# Designing a nanobody against a spider Sm domain

The target is an Sm domain-containing protein from the spider *Trichonephila clavata*. Its site lies mostly on β-strands and mixes hydrophobic side chains with polar and charged ones.

Target sequence: MSATVDNVPIVNPRPFLRSLVGKWVIMKLKWGLTLKGRLVISDQYVNIQLDLVEIYDGETLLSHTHTILIRCNSMVYIHELHDEECEKIVSNWQSRGEFHEIQQQG

Starting nanobody: QVQLQESGGGLVQAGGSLRLSCAASAADIIFNFMGWYRQAPGKERAAAAAANPDGTTNAADSVKGRFTISRDNAKNTVYLQMNSLKPEDTAVYYCAALDTSLDIDMYWGQGTQVTVSS

A model of the two together, with the target as the first chain:
């Protein structure tokens, strides 16, 4: 059972997921990991590609990677990151020297 | 099937050192990260350190500066060098590996006991 408490609909994910393309999101996986990244693609089978991804367990950063593919059955919930969280993830990638002005151009 | 085999746990005096090793049985897989979690008595399992394939690492604040993680991609093996050990480091240490090739899958070892005596 999903543990979401944010009033985010869990019944019809496709229009909601399409609305998130291009935005920074937070996604909870069934195993307890949390992904923060930019939603690039959502296909007809609700497969999701994230870009500029940080992988967390609780508050502990475990990993970062440029691209990750998530199949729909692995996701517990997804929603847009708030502005303060977006600033933090962008700052983290900038400090690694691997984030450039792509957001401003596209 | 992916299997993770830990070794190197044991009993050590406070201030001492231990080195943990974990080898994955699936040499064909390049895991997104390989790392270590620990579970102290009466506490939940928590991430301690992780290493990416490119050699970058992350560690929980509680172990930064004392634990160093390293990874040998050719052997699909991760190592945790634990220095300046404290009694609060006493825990079962679990190897973990994340595969992101098709589906996201998390694999766990059986755990190895580390006991730090005062």
């Amino acid at each position: 059972m999903s543990a979401t408490v944010d009033n985010v609909p869990i019944v019809n994910p496709r229009p909601f997921l399409r609305s998130l393309v291009g935005k920074w999101v937070i996604m909870k996986l069934k195993w307890g990991l949390t992904l923060k990244g930019r939603l690039v693609i959502s296909d007809q089978y609700v497969n999701i590609q994230l870009d500029l991804v940080e992988i967390y367990d609780g508050e502990t950063l475990l990993s970062h990677t440029h691209t990750i593919l998530i199949r729909c059955n692995s996701m517990v919930y997804i929603h847009e990151l708030h502005d303060e969280e977006c600033e933090k993830i962008v700052s983290n990638w900038q400090s690694r020297g691997e984030f450039h002005e792509i957001q401003q151009q596209g | 099937q992916v299997q993770l085999q830990e070794s190197g746990g044991g009993l050590v005096q406070a201030g001492g050192s231990l080195r943990l090793s974990c080898a994955a049985s699936a040499a064909d897989i390049i895991f997104n990260f390989m790392g270590w979690y620990r579970q102290a008595p009466g506490k939940e399992r928590a991430a301690a350190a992780a290493a990416n394939p490119d050699g970058t690492t992350n560690a929980a604040d509680s172990v930064k500066g004392r634990f160093t993680i390293s990874r040998d991609n050719a052997k699909n093996t991760v190592y945790l060098q634990m220095n300046s050990l404290k009694p609060e480091d006493t825990a079962v240490y679990y190897c973990a590996a994340l595969d992101t090739s098709l589906d996201i899958d998390m694999y766990w070892g059986q755990g190895t006991q580390v006991t730090v005596s005062s």

All structures and binding changes here are computed predictions, not laboratory measurements. Residues are numbered sequentially along each chain, without an antibody scheme.

At the start, the binder's CDR1 and CDR2 loops meet target L61, L62 and S63, and its framework meets target D57 and T60. CDR3 reaches target R71 and a hydrophobic patch that includes W31, L33, I55 and I68. Each trial mutates the template, meaning the best design so far.

## Trial 1

What does N32L + D105H do to the starting design? It is predicted to weaken binding sharply. In the template, N32 of CDR1 hydrogen-bonds to target S63, while D105 of CDR3 only grazes target W31. Leucine's side chain cannot make that bond, a possible cause, but the mutant cannot be placed reliably enough to tell.

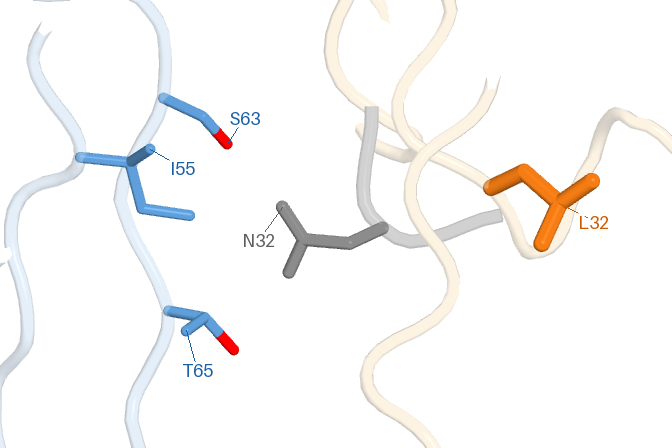
N32L, with the old side chain gray and the new one orange, beside target I55, S63 and T65 in blue. Each close-up shows one of several predicted models, with close polar atoms joined by dashes; only those that persist from model to model count as bonds in the text.

## Trial 2

How does F33I + D103G fare? The pair is predicted to diminish binding. F33 in CDR1 rests against target L62 and S63, whereas isoleucine reaches only S63. Glycine in CDR3 gives up D103's salt bridge to target R71, and binder N32 also loses its bond to target S63. Any of these losses could contribute.

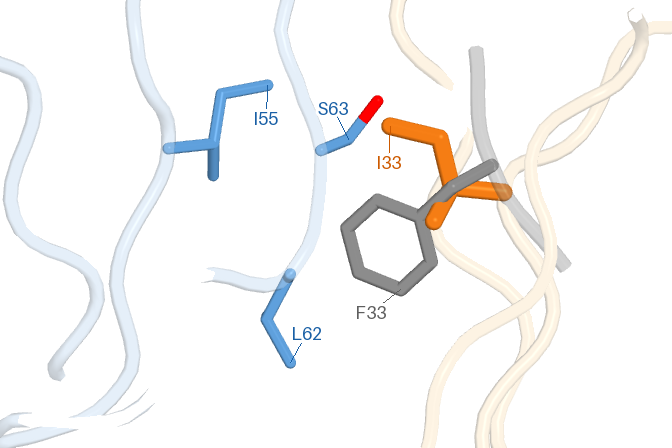
F33I beside target I55, L62 and S63.

## Trial 3

What follows from N58D + T100G? Binding is predicted to weaken greatly. N58 in CDR2 lies against target L61 and L62 and hydrogen-bonds to the L62 backbone, while T100 in CDR3 contacts target I68. The mutant's position is uncertain, but a charge beside leucines and a deleted side chain could both be costly.

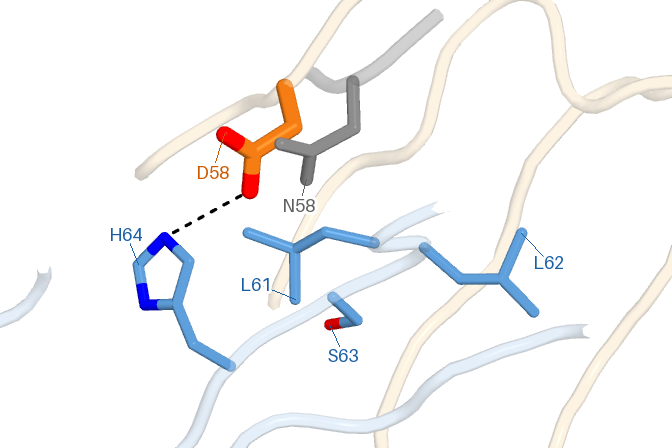
N58D near target L61, L62, S63 and H64.

## Trial 4

And F33L + A50K? These mutations are predicted to diminish binding severely. Binder F33 and A50, the latter in CDR2, both lean on target L62. A long, charged lysine may fit poorly where alanine meets a hydrophobic surface, though no dependable model of the complex emerges to show it.

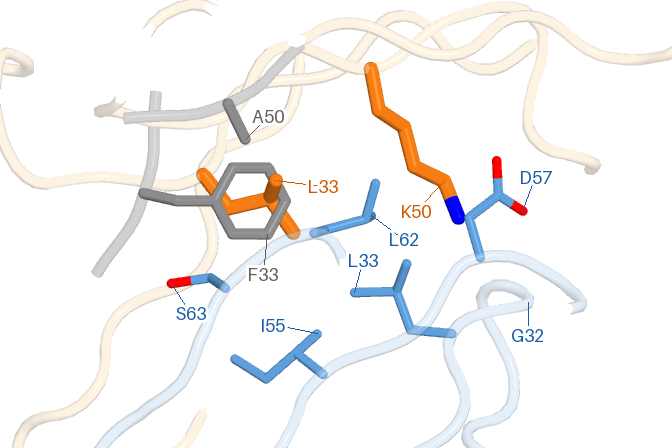
F33L + A50K among target L33, I55, D57, L62 and S63.

## Trial 5

What comes of T56S + L102I? Predicted binding is essentially unchanged, and the template stays. Position 56 in CDR2 skims target H64 with either residue, and position 102 in CDR3 stays in faint contact with target R71. Conservative swaps at the rim probably have little to disturb.

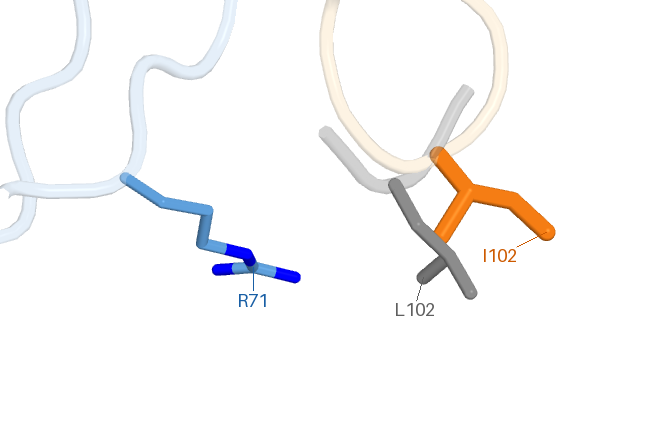
L102I next to target R71.

## Trial 6

What happens with L102V + M106F, both in CDR3? They are predicted to strengthen binding and become part of the template. Binder M106 hardly reaches target L33, but phenylalanine settles against both L33 and W31. Binder V102 remains peripheral, and I104 loses contact with target L29. An aromatic ring on the hydrophobic patch is a plausible explanation, although neither mutation is tested alone.

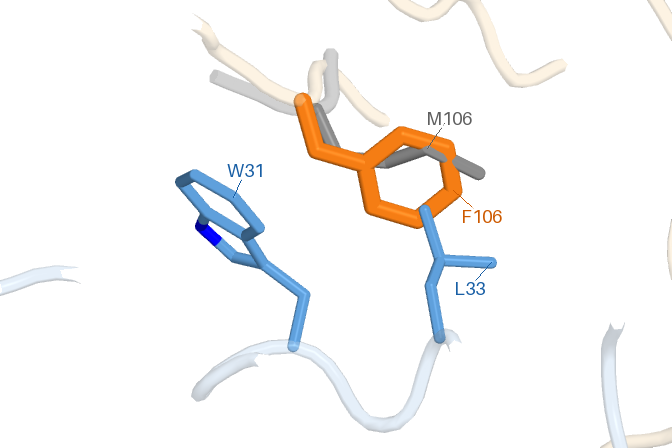
M106F with target W31 and L33.

## Trial 7

How does this template respond to N58V + T100K? Its binding is predicted to weaken. Valine keeps contact with target L62 but loses L61 and the backbone hydrogen bond. Lysine retains target I68 and adds a bond to target T65. Other contacts form too, while binder L98 leaves target L33. The gains apparently fail to cover the losses.

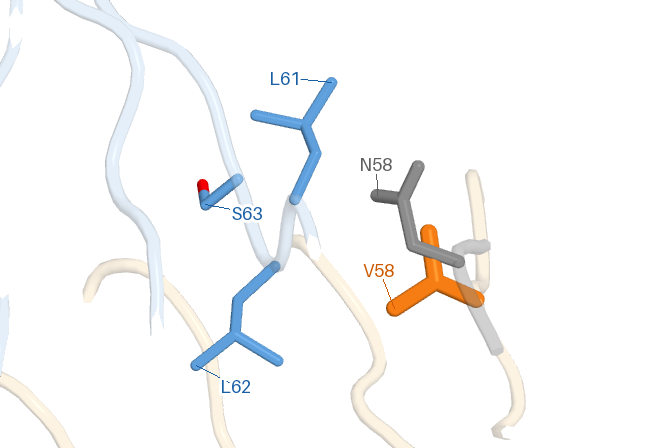
N58V beside target L61, L62 and S63.

## Trial 8

What is the effect of V102G + I104A in CDR3? The pair is predicted to boost binding, and both mutations carry forward. Alanine keeps isoleucine's contacts with target W31 and I68, and its backbone now hydrogen-bonds to the target's L69 backbone and to R71. Position 102 remains marginal. Smaller side chains may let the loop lie closer to the target strand.

In the binder's framework, the A47 backbone takes over from Y37 in bonding to target D57.

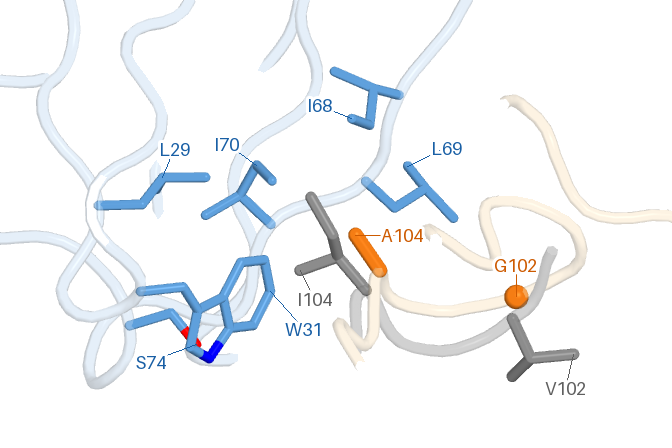
V102G + I104A near target W31, I68, L69 and I70.

## Trial 9

Where does T100I + F106M lead? It is predicted to diminish binding. Isoleucine adds target T65 to its contact with I68, and methionine still covers target W31 and L33. However, binder A104 loses target I68 and its backbone bond to L69, suggesting that the loop sits less well.

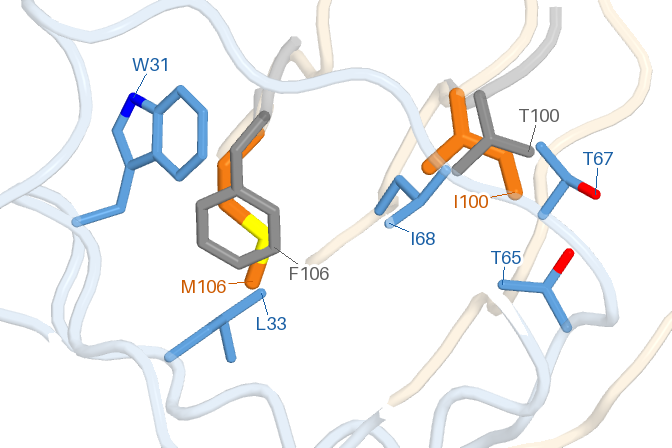
T100I + F106M with target W31, L33, T65 and I68.

## Trial 10

What about L98R + G102Y? Binding is predicted to weaken drastically. L98 in CDR3 nestles against target L33 and I55, a poor setting for arginine's charge, and tyrosine adds bulk where glycine had none. Either could be responsible, as the prediction settles on no clear arrangement.

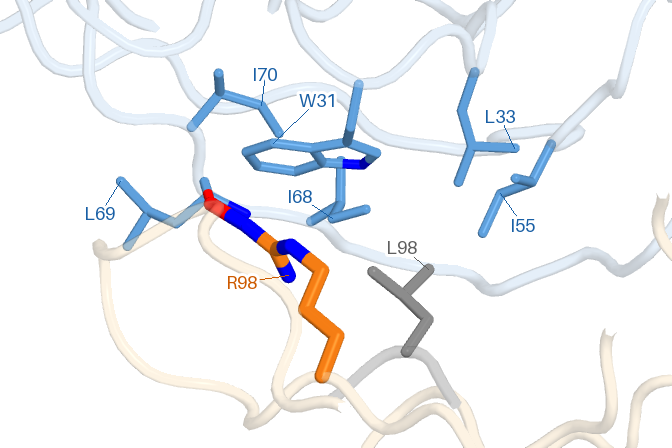
L98R amid target W31, L33, I55 and I68.

## Trial 11

How does A104I + D105E compare with the template? It is predicted to weaken binding. Isoleucine touches target W31 but lacks alanine's backbone bonds to target L69 and R71. In this template, binder D105 forms a salt bridge with target R71, which glutamate fails to keep despite carrying the same charge.

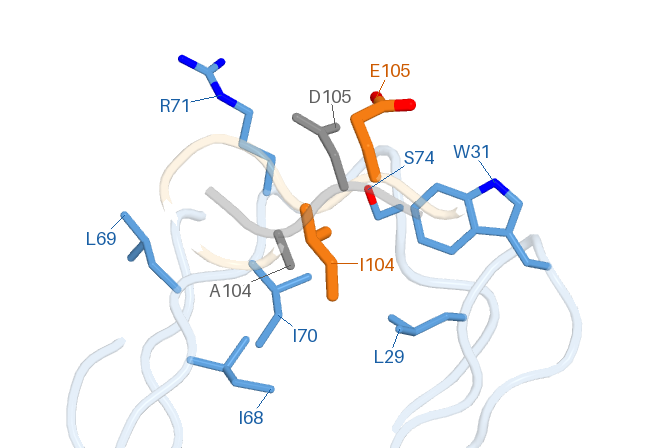
A104I + D105E beside target W31, I68, L69 and R71.

## Trial 12

What does D103S + F106M bring? Predicted binding holds about level, so the template is kept. Serine trades the salt bridge with target R71 for a hydrogen bond to target N47, and methionine maintains contact with target W31 and L33. This hints that T100I is the costlier mutation in trial 9, though the differing partners leave room for doubt.

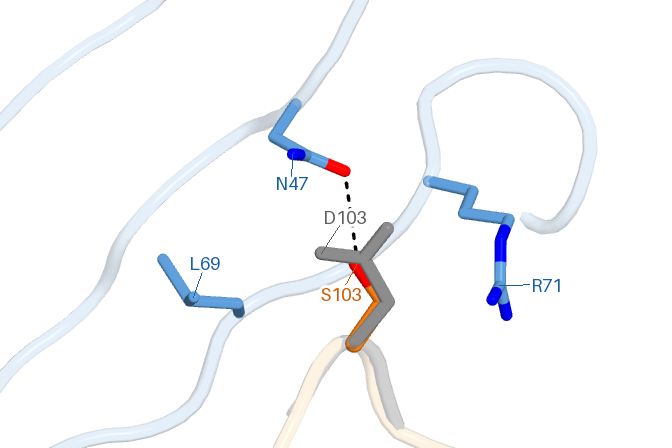
D103S with target N47, L69 and R71.

## Trial 13

What if CDR2 takes A50G + N52R? The change is predicted to diminish binding. Glycine loses alanine's contact with target L62. Arginine exchanges a bond to target S63 for bonds to the L61 and L62 backbone, while binder A47 parts from target D57. The new bonds may not repay the lost packing.

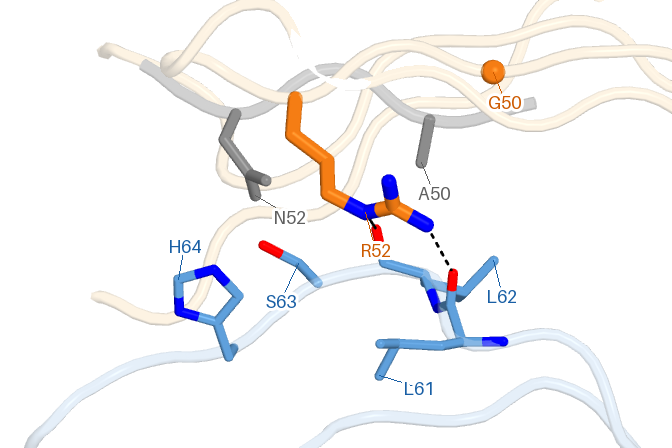
A50G + N52R along target L61, L62, S63 and H64.

## Trial 14

How does A104I + D105Q turn out? Binding is predicted to diminish. Isoleucine contacts target W31 and I70, but the backbone bonds to target L69 and R71 disappear. Neutral glutamine cannot replace the salt bridge to R71 and only brushes target W31.

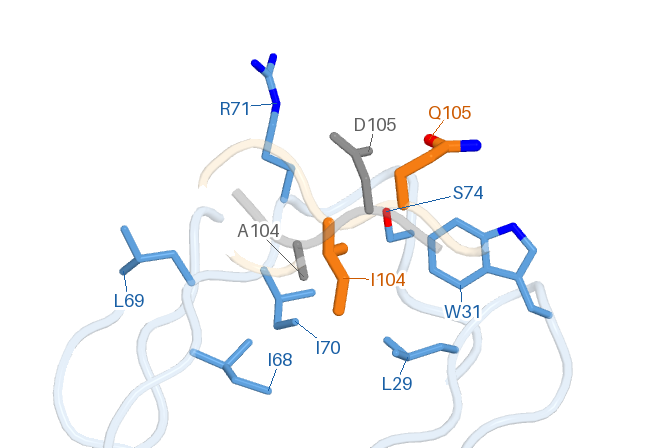
A104I + D105Q near target W31, L69, I70 and R71.

## Trial 15

And with A104I + D105K? This is also predicted to weaken binding. Isoleucine preserves packing against target W31 and I68, yet the same backbone bonds and salt bridge vanish. Negative, neutral and positive replacements at binder position 105 fare alike, so the shared A104I is a suspect, but its effect cannot be separated from the loss of aspartate.

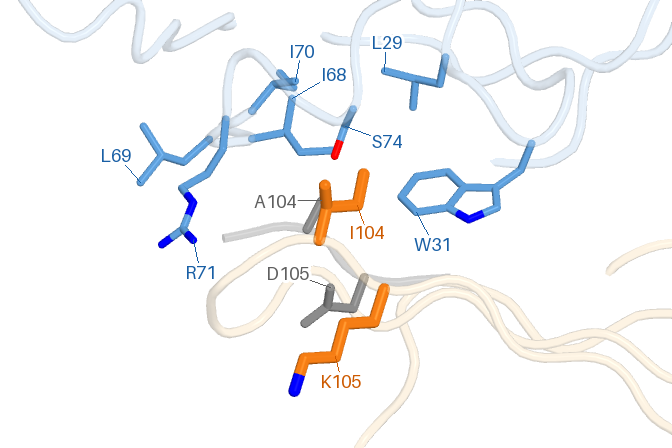
A104I + D105K with target W31, I68, L69 and R71.

## Trial 16

What do the tyrosines of D105Y + F106Y do? They are predicted to diminish binding. Binder Y106 contacts target W31 and L33 as phenylalanine does, but Y105 forfeits the salt bridge to target R71. Binder L98 and A47 also slip off target L33 and L62, respectively, so the cost may be spread out.

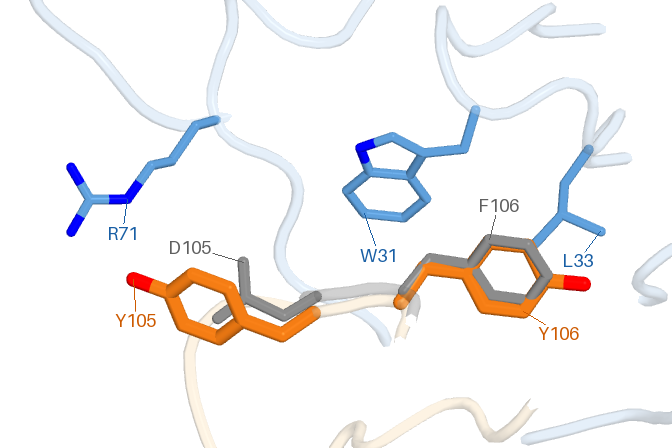
D105Y + F106Y beside target W31, L33 and R71.

## Trial 17

What results from F33I + L98I? Binding is predicted to weaken steeply. Binder F33 spans target L33, L62 and S63, and binder L98 meets target L33 and I55. The mutant has no trustworthy placement, but since both replacements are hydrophobic, shape probably matters here as well as greasiness.

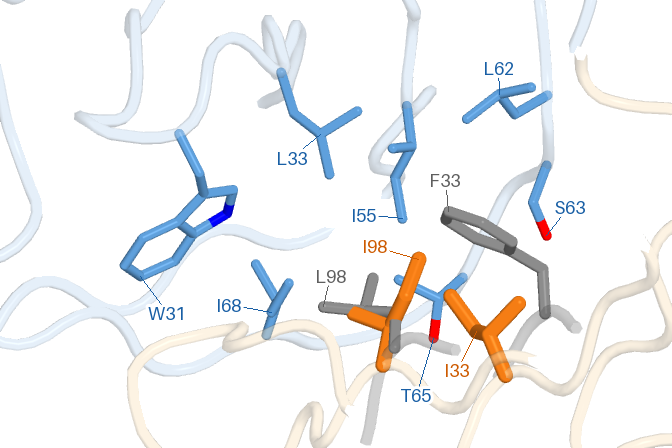
F33I + L98I among target L33, I55, L62 and S63.

## Trial 18

How does N52A + D103E perform? It is predicted to strengthen binding and becomes the template. Glutamate keeps the salt bridge to target R71 and also lies against target L69, perhaps thanks to its longer chain. Alanine gives up the bond to target S63 and makes no lasting contact, so the contacts do not reveal whether it helps or is merely tolerated.

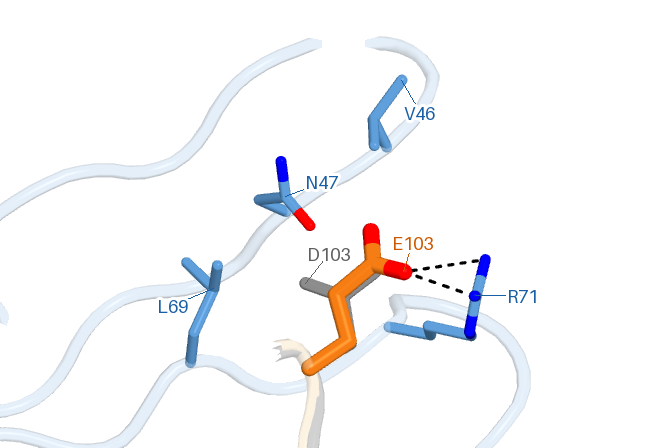
D103E near target N47, L69 and R71.

## Trial 19

What is the outcome of A104W + F106Y? The pair is predicted to diminish binding greatly. Tryptophan spreads across target L29, W31, L35, I68 and I70, and tyrosine retains target W31 and L33. But position 104 loses its backbone bond to target L69, and binder N32 and A47 lose bonds to target H64 and D57. The bulky ring may lever the binder out of place even as it adds packing.

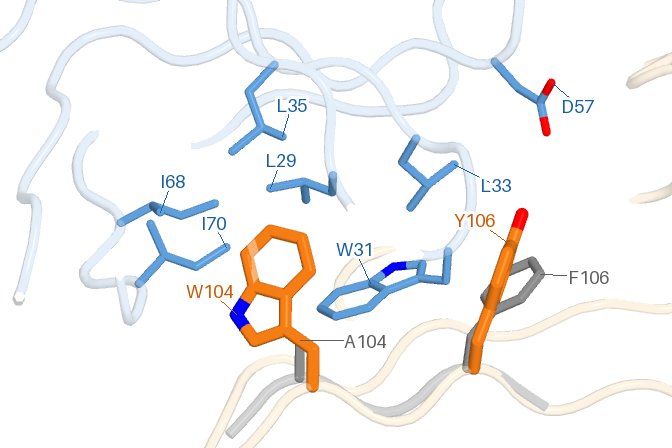
A104W + F106Y, with the old binder overlaid on the new pose, near target L29, W31, L33, L35, I68 and I70.

## The resulting design

The best design comes from trial 18 and carries N52A + L102G + D103E + I104A + M106F. Together, these mutations are predicted to strengthen binding greatly over the start.

Final sequence: QVQLQESGGGLVQAGGSLRLSCAASAADIIFNFMGWYRQAPGKERAAAAAAAPDGTTNAADSVKGRFTISRDNAKNTVYLQMNSLKPEDTAVYYCAALDTSGEADFYWGQGTQVTVSS

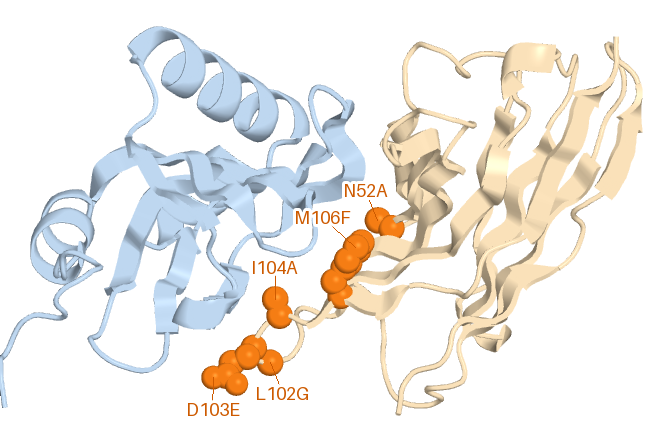
The final complex, with the target pale blue, the binder pale orange and side chains that differ from the start as orange spheres.

## What this target wants

Because mutations come in pairs, preferences at single positions are inferences. In the binder's CDR3, the predictions favor leucine at 98 against target L33 and I55, threonine at 100 against target I68, and phenylalanine at 106 against target W31 and L33, where methionine can also serve. They favor small residues at 102 and 104, with the backbone of 104 bonded to that of target L69. Glutamate at 103 suits target R71. Aspartate is the safest choice at 105, although its salt bridge is not among the final contacts.

Along target L61 to H64, the predictions favor keeping binder N32 and N58 for hydrogen bonds, with aromatic F33 and small A50 against target L62. Binder position 52 needs no polar side chain. Framework Y37 and A47 complete the interface at target D57.

The predictions argue against bulk at binder position 104, isoleucine or leucine in place of F33, and new charges at 50, 58 or 98, which face hydrophobic side chains. They also disfavor extra packing that comes at the expense of the backbone bond to target L69.